# Antibody Fv variants against a Pelagibacterium response regulator receiver

Target, a response regulator receiver from Pelagibacterium: MLQRKDAPLILVVEDEPLVRLDITLAMVDAGFSVIEVPDAEQAIELLETRGSIGLVFTDVELAGELNGFDLARTVKERWPHIPVLVTSGRAAPRADIADSFIPKPYDPNAVISQARALAA

Starting Fv: VH: EVQLVQSGAEVKKPGASVKVSCKASGYTFTFYRIHWVRQAPGQGLEWIGYISLILKKITYRRKFQGRVTMTADTSTSTVYMELSSLRSEDTAVYYCARELPGPPSRGILAYWGQGTLVTVSS VL: DVQVTQSPSSLSASVGDRVTITCRSSQSIEDEFGINALSWYLHKPGKAPQLLIYEASSRASGVPDRFSGSGSGTDFTLTISSLQPEDFATYYCQQYLNDPVTFGQGTKVEIK

The two are predicted to dock like this:
């Protein structure tokens, strides 16, 4: 039986379809509910219409006009109660932009572990 | 402190246009939608539409489609609403408003400008 | 478009009275998560509207606890438990589930 807390809903933002699928499946196998979108713009639109998202996991390198740092800054201001976990192949962001950072290439188990800690 | 400061009152003739400004401060200007709402004398509040700067999306109420234009200047943190082909029934106080932070926030109007009276008379 | 209709259009009340205003939407404004997309505003002449309630029952920051909201689906209520002198104003409900955002016609609360 789960400890009396429901598993959080994770918003996964990743523009590469196979990468997005891999992390989504890993998170679902770990007991999370997941919504996935390919870009920051769709993530913002979803956040504006859906009240149950408990964590955002985003790649910085996104194809749209907004990158994952733009998304992280937007979430920190508009939805300050939602933690943001960022991954990138480049240098880590300033600490005030994201709640945690995972460098690429990443181990899905490390992402899951940090998601559990942040979404608790 | 979030503030929305609007331009001053305007008197216009029928057929003219008016452009009302709304200068924002105290938050990251591009992150929030700005709505426009008006109140004609003796009438209730009427939603005109919104502009989303971050999504580059504008939505107008159908009644105003074709007569209203919303724009923004990020260098001055100012949103504009222009209403054309003015009629006497467009006489109203026009308000800009910003949404409440937090989900879902799409139309929860937490911060308001002081209002701009637009009078249309011949 | 979703219509919202308030009742009554006006009422007279004294300081200390309990006041109830209703709002009915033309279709359900409850989302798939059970959240009702209804706000209440207070508006005085010469002032900007003030958000009182959102999500049908959540009080906005700085709003006194004499203001409460309730209801779900299509039927909603704003209650002022003990009317104060500053509460004489016009009250509006608003739905924001669907564009266009729509306001009720208003309920004017006047001093008796």
């Amino acid at each position: 039986m789960l400890q009396r807390k429901d598993a959080p809903l994770i918003l996964v933002v990743e523009d590469e379809p196979l990468v997005r699928l891999d992390i989504t499946l890993a998170m679902v196998d770990a007991g999370f509910s997941v919504i996935e979108v390919p870009d920051a713009e769709q993530a913002i639109e979803l956040l504006e219409t859906r009240g149950s998202i408990g964590l955002v996991f985003t790649d910085v390198e996104l194809a749209g006009e907004l990158n994952g740092f733009d998304l992280a800054r937007t979430v920190k201001e508009r939805w300050p109660h939602i933690p943001v976990l960022v991954t990138s192949g480049r240098a880590a962001p300033r600490a005030d932009i994201a709640d945690s950072f995972i460098p690429k290439p990443y181990d899905p188990n490390a992402v899951i572990s940090q998601a559990r800690a942040l979404a608790a | 402190e979030v503030q929305l400061v609007q331009s001053g009152a305007e008197v216009k003739k029928p057929g003219a246009s008016v452009k009302v400004s709304c200068k924002a401060s105290g938050y990251t200007f591009t992150f929030y939608r700005i709505h426009w709402v008006r109140q004609a004398p003796g009438q209730g509040l009427e939603w005109i539409g919104y502009i989303s700067l971050i999504l580059k999306k504008i939505t107008y109420r159908r009644k105003f489609q074709g007569r209203v234009t919303m724009t923004a200047d990020t260098s001055t943190s100012t949103v504009y609403m222009e209403l054309s082909s003015l009629r006497s029934e467009d006489t109203a106080v026009y308000y800009c408003a910003r949404e409440l932070p937090g989900p879902p926030s799409r139309g929860i109007l937490a911060y308001w400008g002081q209002g701009t009276l637009v009078t249309v008379s011949s | 478009d979703v219509q919202v209709t308030q009742s009554p259009s006006s009422l007279s009340a004294s300081v200390g009275d309990r006041v109830t205003i209703t709002c009915r939407s033309s279709q359900s404004i409850e989302d798939e998560f059970g959240i009702n997309a209804l706000s209440w505003y207070l508006h005085k002449p010469g002032k900007a509207p003030q958000l009182l309630i959102y999500e049908a029952s959540s009080r906005a920051s700085g709003v006194p606890d004499r203001f409460s909201g309730s209801g779900s689906g299509t039927d909603f209520t704003l209650t002022i438990s003990s009317l104060q002198p500053e509460d004489f104003a016009t009250y509006y409900c608003q739905q924001y589930l669907n564009d266009p955002v729509t306001f009720g016609q208003g309920t004017k609360v006047e001093i008796k």

All structures and binding effects described here, however plausible, were computed rather than measured.

## Round 1. H:F31K

The mutation H:F31K ranked worse than the starting design, which remained the baseline. (H: and L: mark the binder's heavy and light chains, each numbered sequentially; target residues have no prefix.) In CDR-H1, H:Phe31 had rested against the helical residues Arg73, Thr74, Glu77 and Arg78, with its backbone hydrogen-bonded to Arg78. The variant gave no reliable pose. Lysine probably sacrificed the ring's packing while bringing positive charge near two arginines.

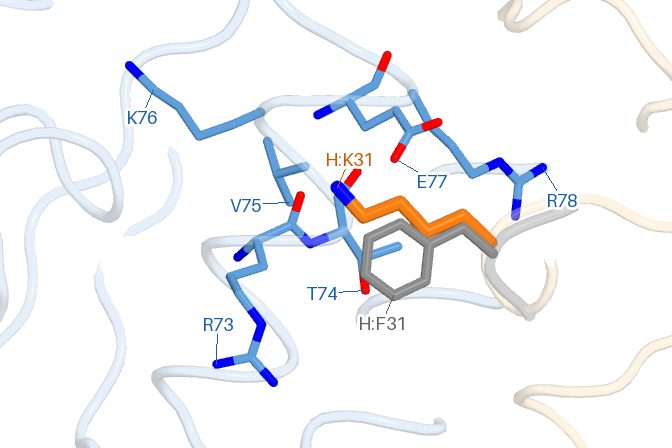
H:F31K overlaid on the baseline pose near Arg73, Thr74, Glu77 and Arg78, with the old side chain gray, the new one orange and target residues blue. Each close-up shows one of several predicted models, with close polar atoms joined by dashes; the description keeps to bonds found in a majority of the models.

## Round 2. H:L55V/K56Y

Predicted binding was far weaker with H:L55V/K56Y. In CDR-H2, H:Leu55 had packed against Glu41, Ile44 and Glu45, and H:Lys56 had formed a salt bridge with Glu65. The variant could not be placed with confidence, but valine's shorter reach and the lost charge could each have contributed.

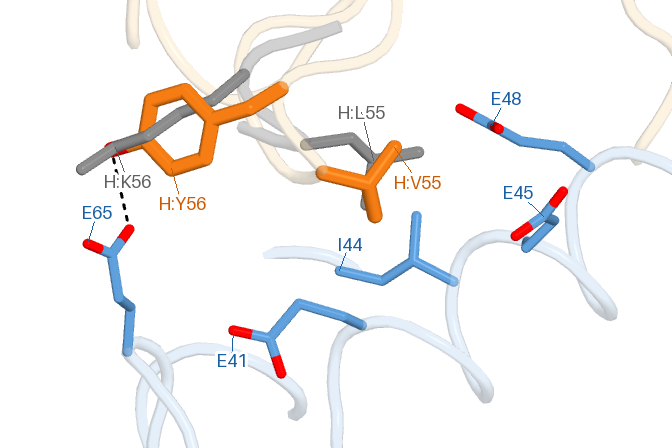
H:L55V/K56Y with Glu41, Ile44, Glu45 and Glu65.

## Round 3. H:P103M/R106N

The CDR-H3 pair H:P103M/R106N scored below the baseline. H:Pro103 had leaned on Trp79 and His81, whereas H:Arg106 only grazed Glu48 and Thr49. The new contacts were uncertain. Removing proline may have loosened the loop, and removing arginine may have reduced attraction to Glu48.

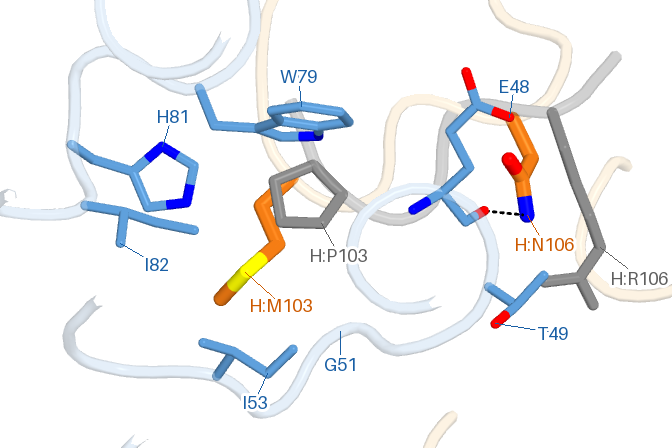
H:P103M/R106N with Glu48, Thr49, Trp79 and His81.

## Round 4. H:Y32Q/I54S

With H:Y32Q/I54S, the design ranked far worse. H:Tyr32 had lain against Glu77 and Arg78 and hydrogen-bonded to the Glu77 backbone, while H:Ile54 covered a largely nonpolar patch of Ile44, Leu66 and Thr74. No dependable pose emerged. Smaller, polar side chains presumably gave up packing at one or both sites.

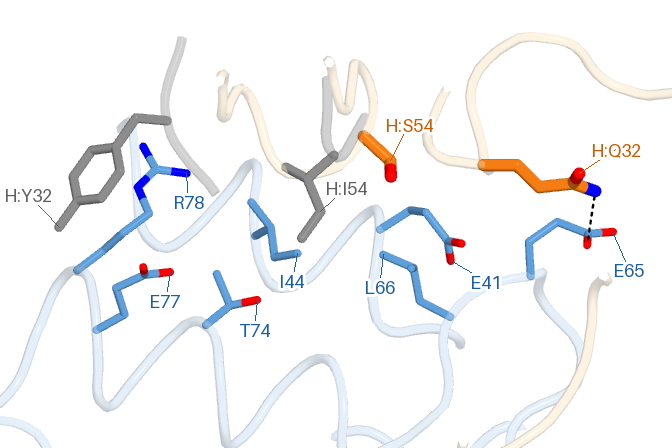
H:Y32Q/I54S with Ile44, Leu66, Thr74, Glu77 and Arg78.

## Round 5. H:F31Y/L:F33Y

Introducing two tyrosines, H:F31Y/L:F33Y, weakened predicted binding. H:Phe31 had packed along the helix from Arg73 to Arg78, and L:Phe33, in CDR-L1, against Arg50. Each ring gained only a hydroxyl, a group that is costly to bury without a partner. With the pose unresolved, neither mutation could be singled out.

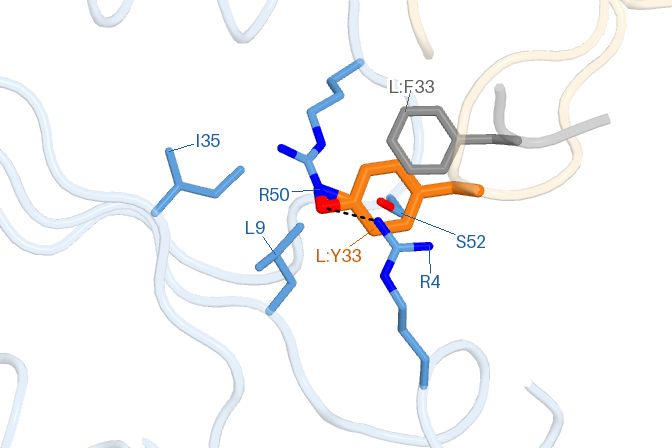
L:F33Y with Arg50 and Ser52.

## Round 6. H:F31W

H:F31W scored below the baseline. Tryptophan kept an aromatic ring where phenylalanine had met Arg73, Thr74, Glu77 and Arg78, yet yielded no trustworthy pose. This suggested that the site depended on size and shape as well as aromatic character.

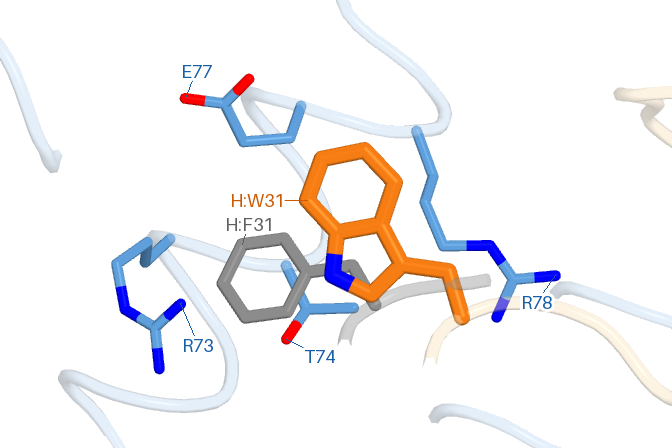
H:F31W with Arg73, Thr74, Glu77 and Arg78.

## Round 7. H:L55F

The single mutation H:L55F ranked worse. Leucine had fitted against Glu41, Ile44 and Glu45, while the placement of phenylalanine remained uncertain. Both are hydrophobic, so the broad, rigid ring may simply have matched this helical surface less well.

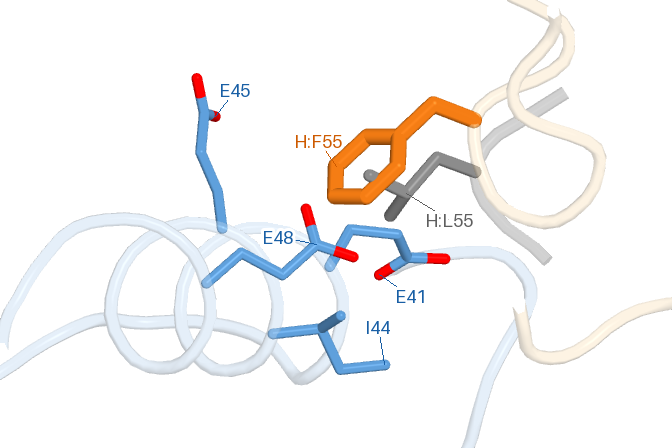
H:L55F with Glu41, Ile44 and Glu45.

## Round 8. H:F31Y/E99Y

H:F31Y/E99Y scored far below the baseline. H:Glu99, in CDR-H3, had formed a salt bridge with Arg78, which H:Phe31 also touched. Two enlarged side chains might have crowded that arginine, although no reliable pose was available to show it. Both variants containing H:F31Y had now lost ground, but neither tested it alone.

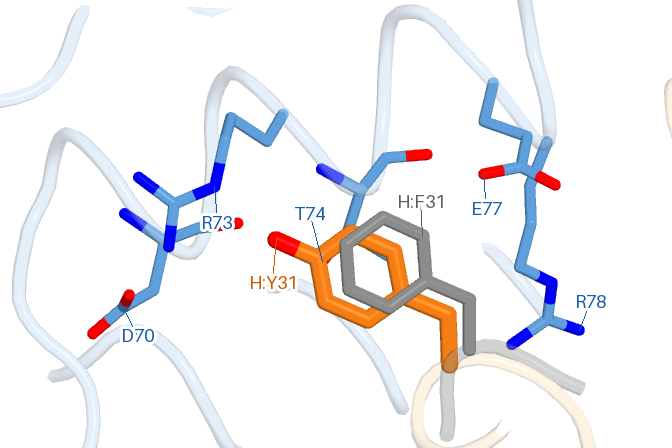
H:F31Y overlaid on the baseline pose near Arg73, Thr74, Glu77 and Arg78.

## Round 9. H:L55N/P104T

Predicted binding became much weaker with H:L55N/P104T, leaving the starting design as the baseline. Asparagine put a polar amide where leucine had packed around Ile44. Threonine removed the backbone restraint of H:Pro104, which had only brushed Glu48, Thr49 and Gly51. Either change could have mattered, and the complex was too uncertain to distinguish them.

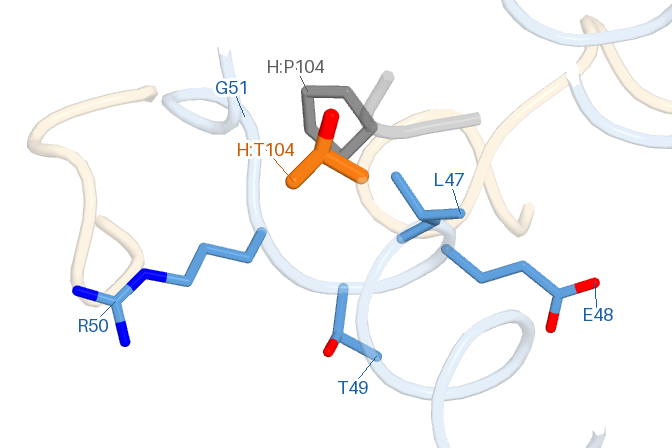
H:P104T overlaid on the baseline pose near Glu48, Thr49, Arg50 and Gly51.

## Round 10. H:Y32F/L:F33Y

The combination H:Y32F/L:F33Y ranked far better and became the baseline. H:Phe32 gave up the hydrogen bond to the Glu77 backbone but kept its packing against Glu77 and Arg78. L:Tyr33 hydrogen-bonded to Arg50, where phenylalanine had only packed, and also rested on Ser52. Elsewhere, H:Pro104 settled against Arg50 and Gly51, while H:Pro103 lost its packing on Trp79.

A hydroxyl may have been more useful beside Arg50 than beside Glu77, though neither mutation was isolated. Because L:F33Y was also present in round 5, the result cast suspicion on H:F31Y for that earlier decline.

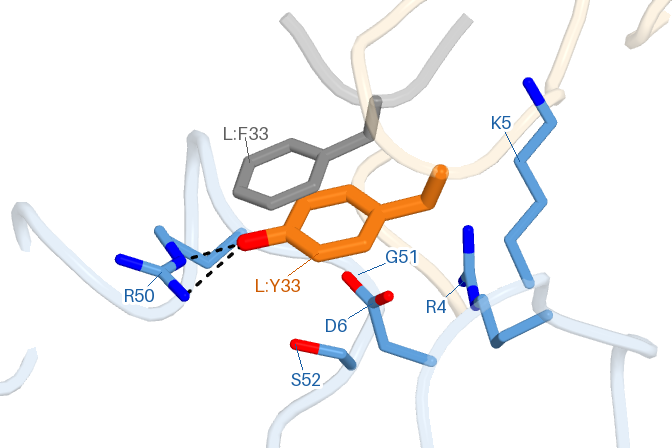
L:F33Y with Arg50, Gly51 and Ser52.

## Round 11. H:P101A

H:P101A scored above the new baseline and was carried forward. Alanine packed against Arg78 just as proline had, so the contacts did not explain the gain. Releasing the proline ring may have let CDR-H3 adopt a more comfortable conformation.

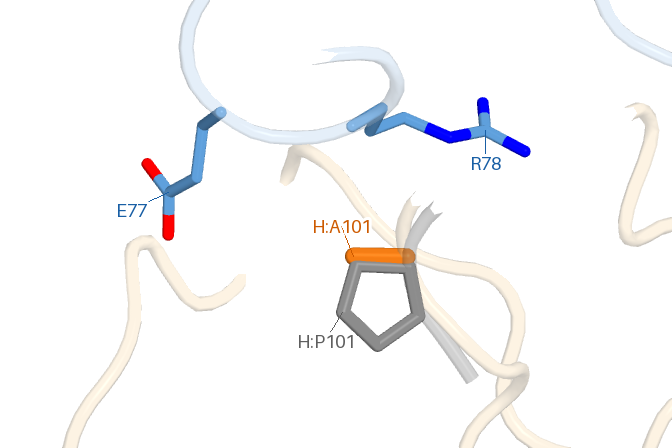
H:P101A with Glu77 and Arg78.

## Round 12. H:E99V/L:D31T

Predicted binding was stronger with H:E99V/L:D31T, and both mutations joined the baseline. H:Val99 gave up the salt bridge and only skimmed Arg78. L:Thr31 lightly touched Thr49, where aspartate had made no steady contact. H:Lys56 gained packing on Glu65, H:Pro104 gained packing on Glu48, and the H:Pro103 backbone hydrogen-bonded to Trp79.

The salt bridge from L:Glu32 to Arg50 and the packing of L:Tyr33 on Ser52 disappeared, but so did a close approach of like charges between H:Arg33 and Arg78. The wider adjustment apparently outweighed the lost ion pairs, though each mutation's share was unknown.

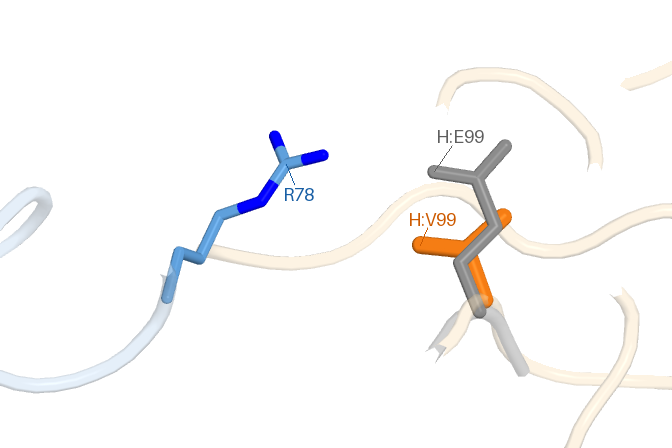
H:E99V with Arg78.

## Round 13. H:F31S/F32L

H:F31S/F32L ranked far worse than the baseline. The adjacent phenylalanines had together covered Arg73, Thr74, Glu77 and Arg78, and without them no convincing pose formed. Serine and leucine probably could not replace the broad faces that the rings offered to these mostly long side chains.

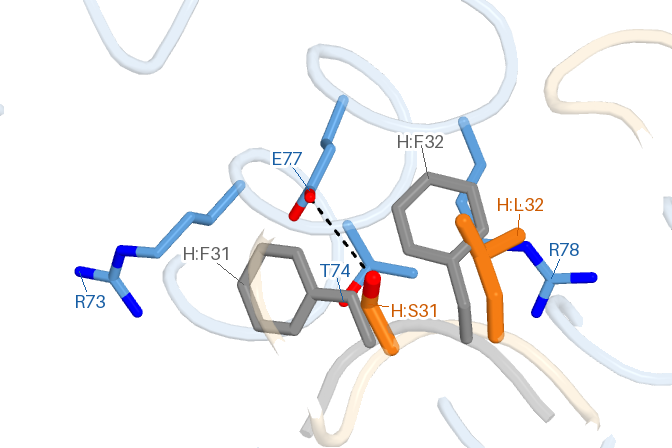
H:F31S/F32L with Arg73, Thr74, Glu77 and Arg78.

## Round 14. H:F32Q

On its own, H:F32Q made predicted binding far weaker. Phenylalanine had packed against Glu77 and Arg78, whereas glutamine scarcely reached Glu77. H:Thr28 also lost a hydrogen bond to Glu77, H:Ile54 its packing on Thr74, and H:Leu55 its packing on Glu45, while H:Arg33 again approached Arg78. The ring therefore seemed to help seat both CDR-H1 and CDR-H2.

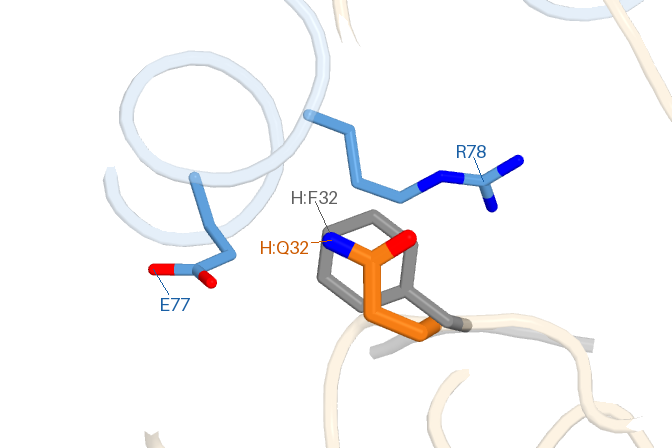
H:F32Q with Glu77 and Arg78.

## Round 15. H:P104F

The H:P104F variant scored far below the baseline. Proline had nestled against Glu48, Thr49, Arg50 and Gly51, where a helix gives way to a loop; phenylalanine packed only on Thr49. Backbone hydrogen bonds from H:Pro103 to Trp79 and H:Ser105 to Glu48 were lost, along with the packing of H:Lys56 on Glu65. A salt bridge from H:Lys57 to Glu45 and a backbone hydrogen bond from H:Gly102 to Trp79 appeared but did not compensate. The compact proline probably held CDR-H3 in a complementary shape.

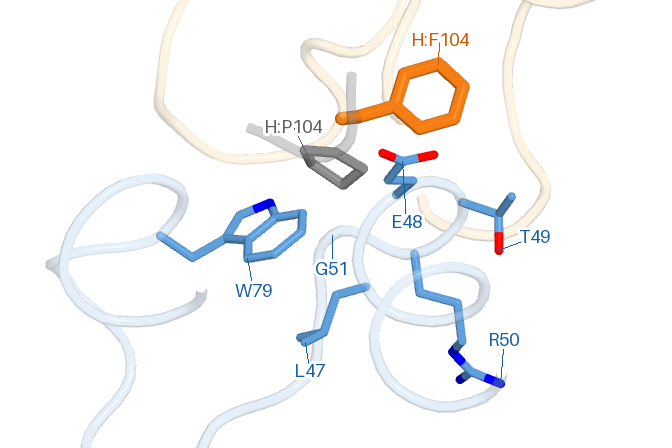
H:P104F with Glu48, Thr49, Arg50, Gly51 and Trp79.

## Round 16. H:P104Y/S105K

H:P104Y/S105K ranked much worse. H:Pro104 had fitted the stretch from Glu48 to Gly51, and H:Ser105 had made backbone hydrogen bonds with Glu48 and Arg78. The variant's pose was unreliable, but two bulky replacements plausibly prevented the close approach that those bonds required.

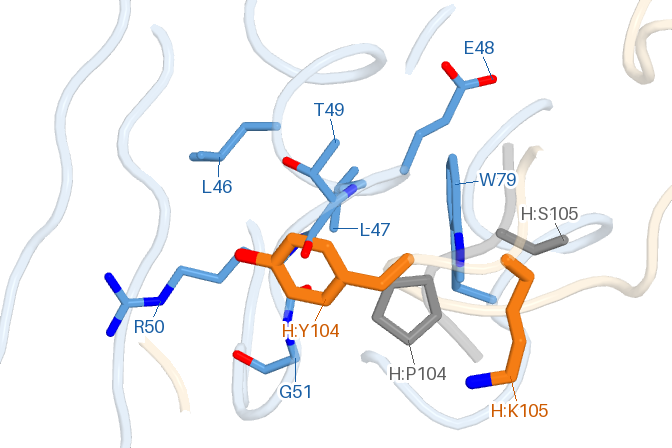
H:P104Y/S105K overlaid on the baseline pose near Glu48, Thr49, Arg50 and Gly51.

## Round 17. H:L55Y

Predicted binding was weaker with H:L55Y, so the baseline stood. Tyrosine retained packing on Ile44 and Glu45 and added a hydrogen bond to the Glu45 backbone, but lost leucine's packing on Glu41. H:Ile54 also ceased to pack on Leu66, and H:Lys56 on Glu65. As with phenylalanine, a ring appeared to fit poorly, here at a cost to its neighbours.

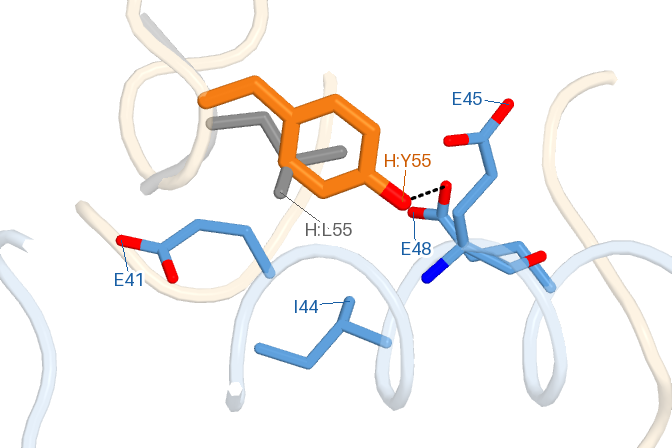
H:L55Y with Glu41, Ile44 and Glu45.

## The final design and what the predictions favored

The best design was the baseline established in round 12, carrying H:Y32F/E99V/P101A and L:D31T/F33Y. It ranked far better than the start, and its interface was predicted with confidence.

Final Fv: VH: EVQLVQSGAEVKKPGASVKVSCKASGYTFTFFRIHWVRQAPGQGLEWIGYISLILKKITYRRKFQGRVTMTADTSTSTVYMELSSLRSEDTAVYYCARVLAGPPSRGILAYWGQGTLVTVSS VL: DVQVTQSPSSLSASVGDRVTITCRSSQSIETEYGINALSWYLHKPGKAPQLLIYEASSRASGVPDRFSGSGSGTDFTLTISSLQPEDFATYYCQQYLNDPVTFGQGTKVEIK

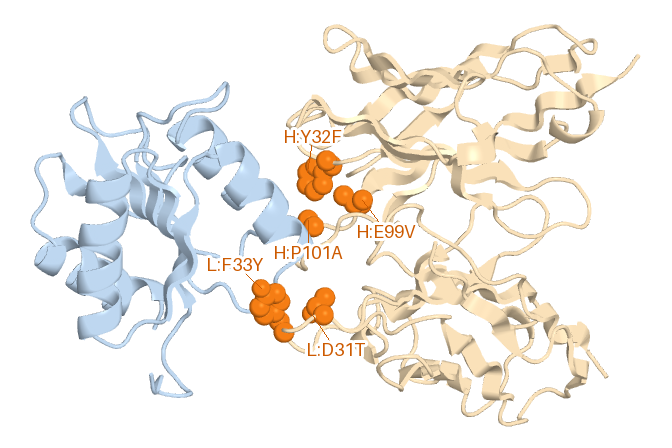
The whole final complex, with the target pale blue, the binder pale orange and side chains that differ from the start as orange spheres.

The predictions favored an interface carried mainly by the heavy chain. Phenylalanines at H:31 and H:32 covered the helix around Glu77 and Arg78, supported by hydrogen bonds from H:Thr28. Branched aliphatic side chains, H:Ile54 and H:Leu55, suited the surface around Ile44. Positive charges at H:Arg33 and H:Lys56 paired with Glu48 and Glu65, respectively.

In CDR-H3, the preferred design had a small alanine at H:101 and a proline at H:104, with H:Gly102, H:Pro103 and H:Ser105 making backbone hydrogen bonds and H:Arg106 lying against Glu48 and Thr49. Tyrosine at L:33 offered Arg50 both a ring and a hydroxyl, although it, like H:Val99 and L:Thr31, was favored only as part of a pair.

The predictions argued against any tested replacement of H:Phe31 or H:Leu55, against losing the ring at H:32, and against bulky aromatics at H:104. Although this target surface was rich in charge, a salt bridge or hydrogen bond could be surrendered, and adding one did not rescue a variant whose packing had deteriorated.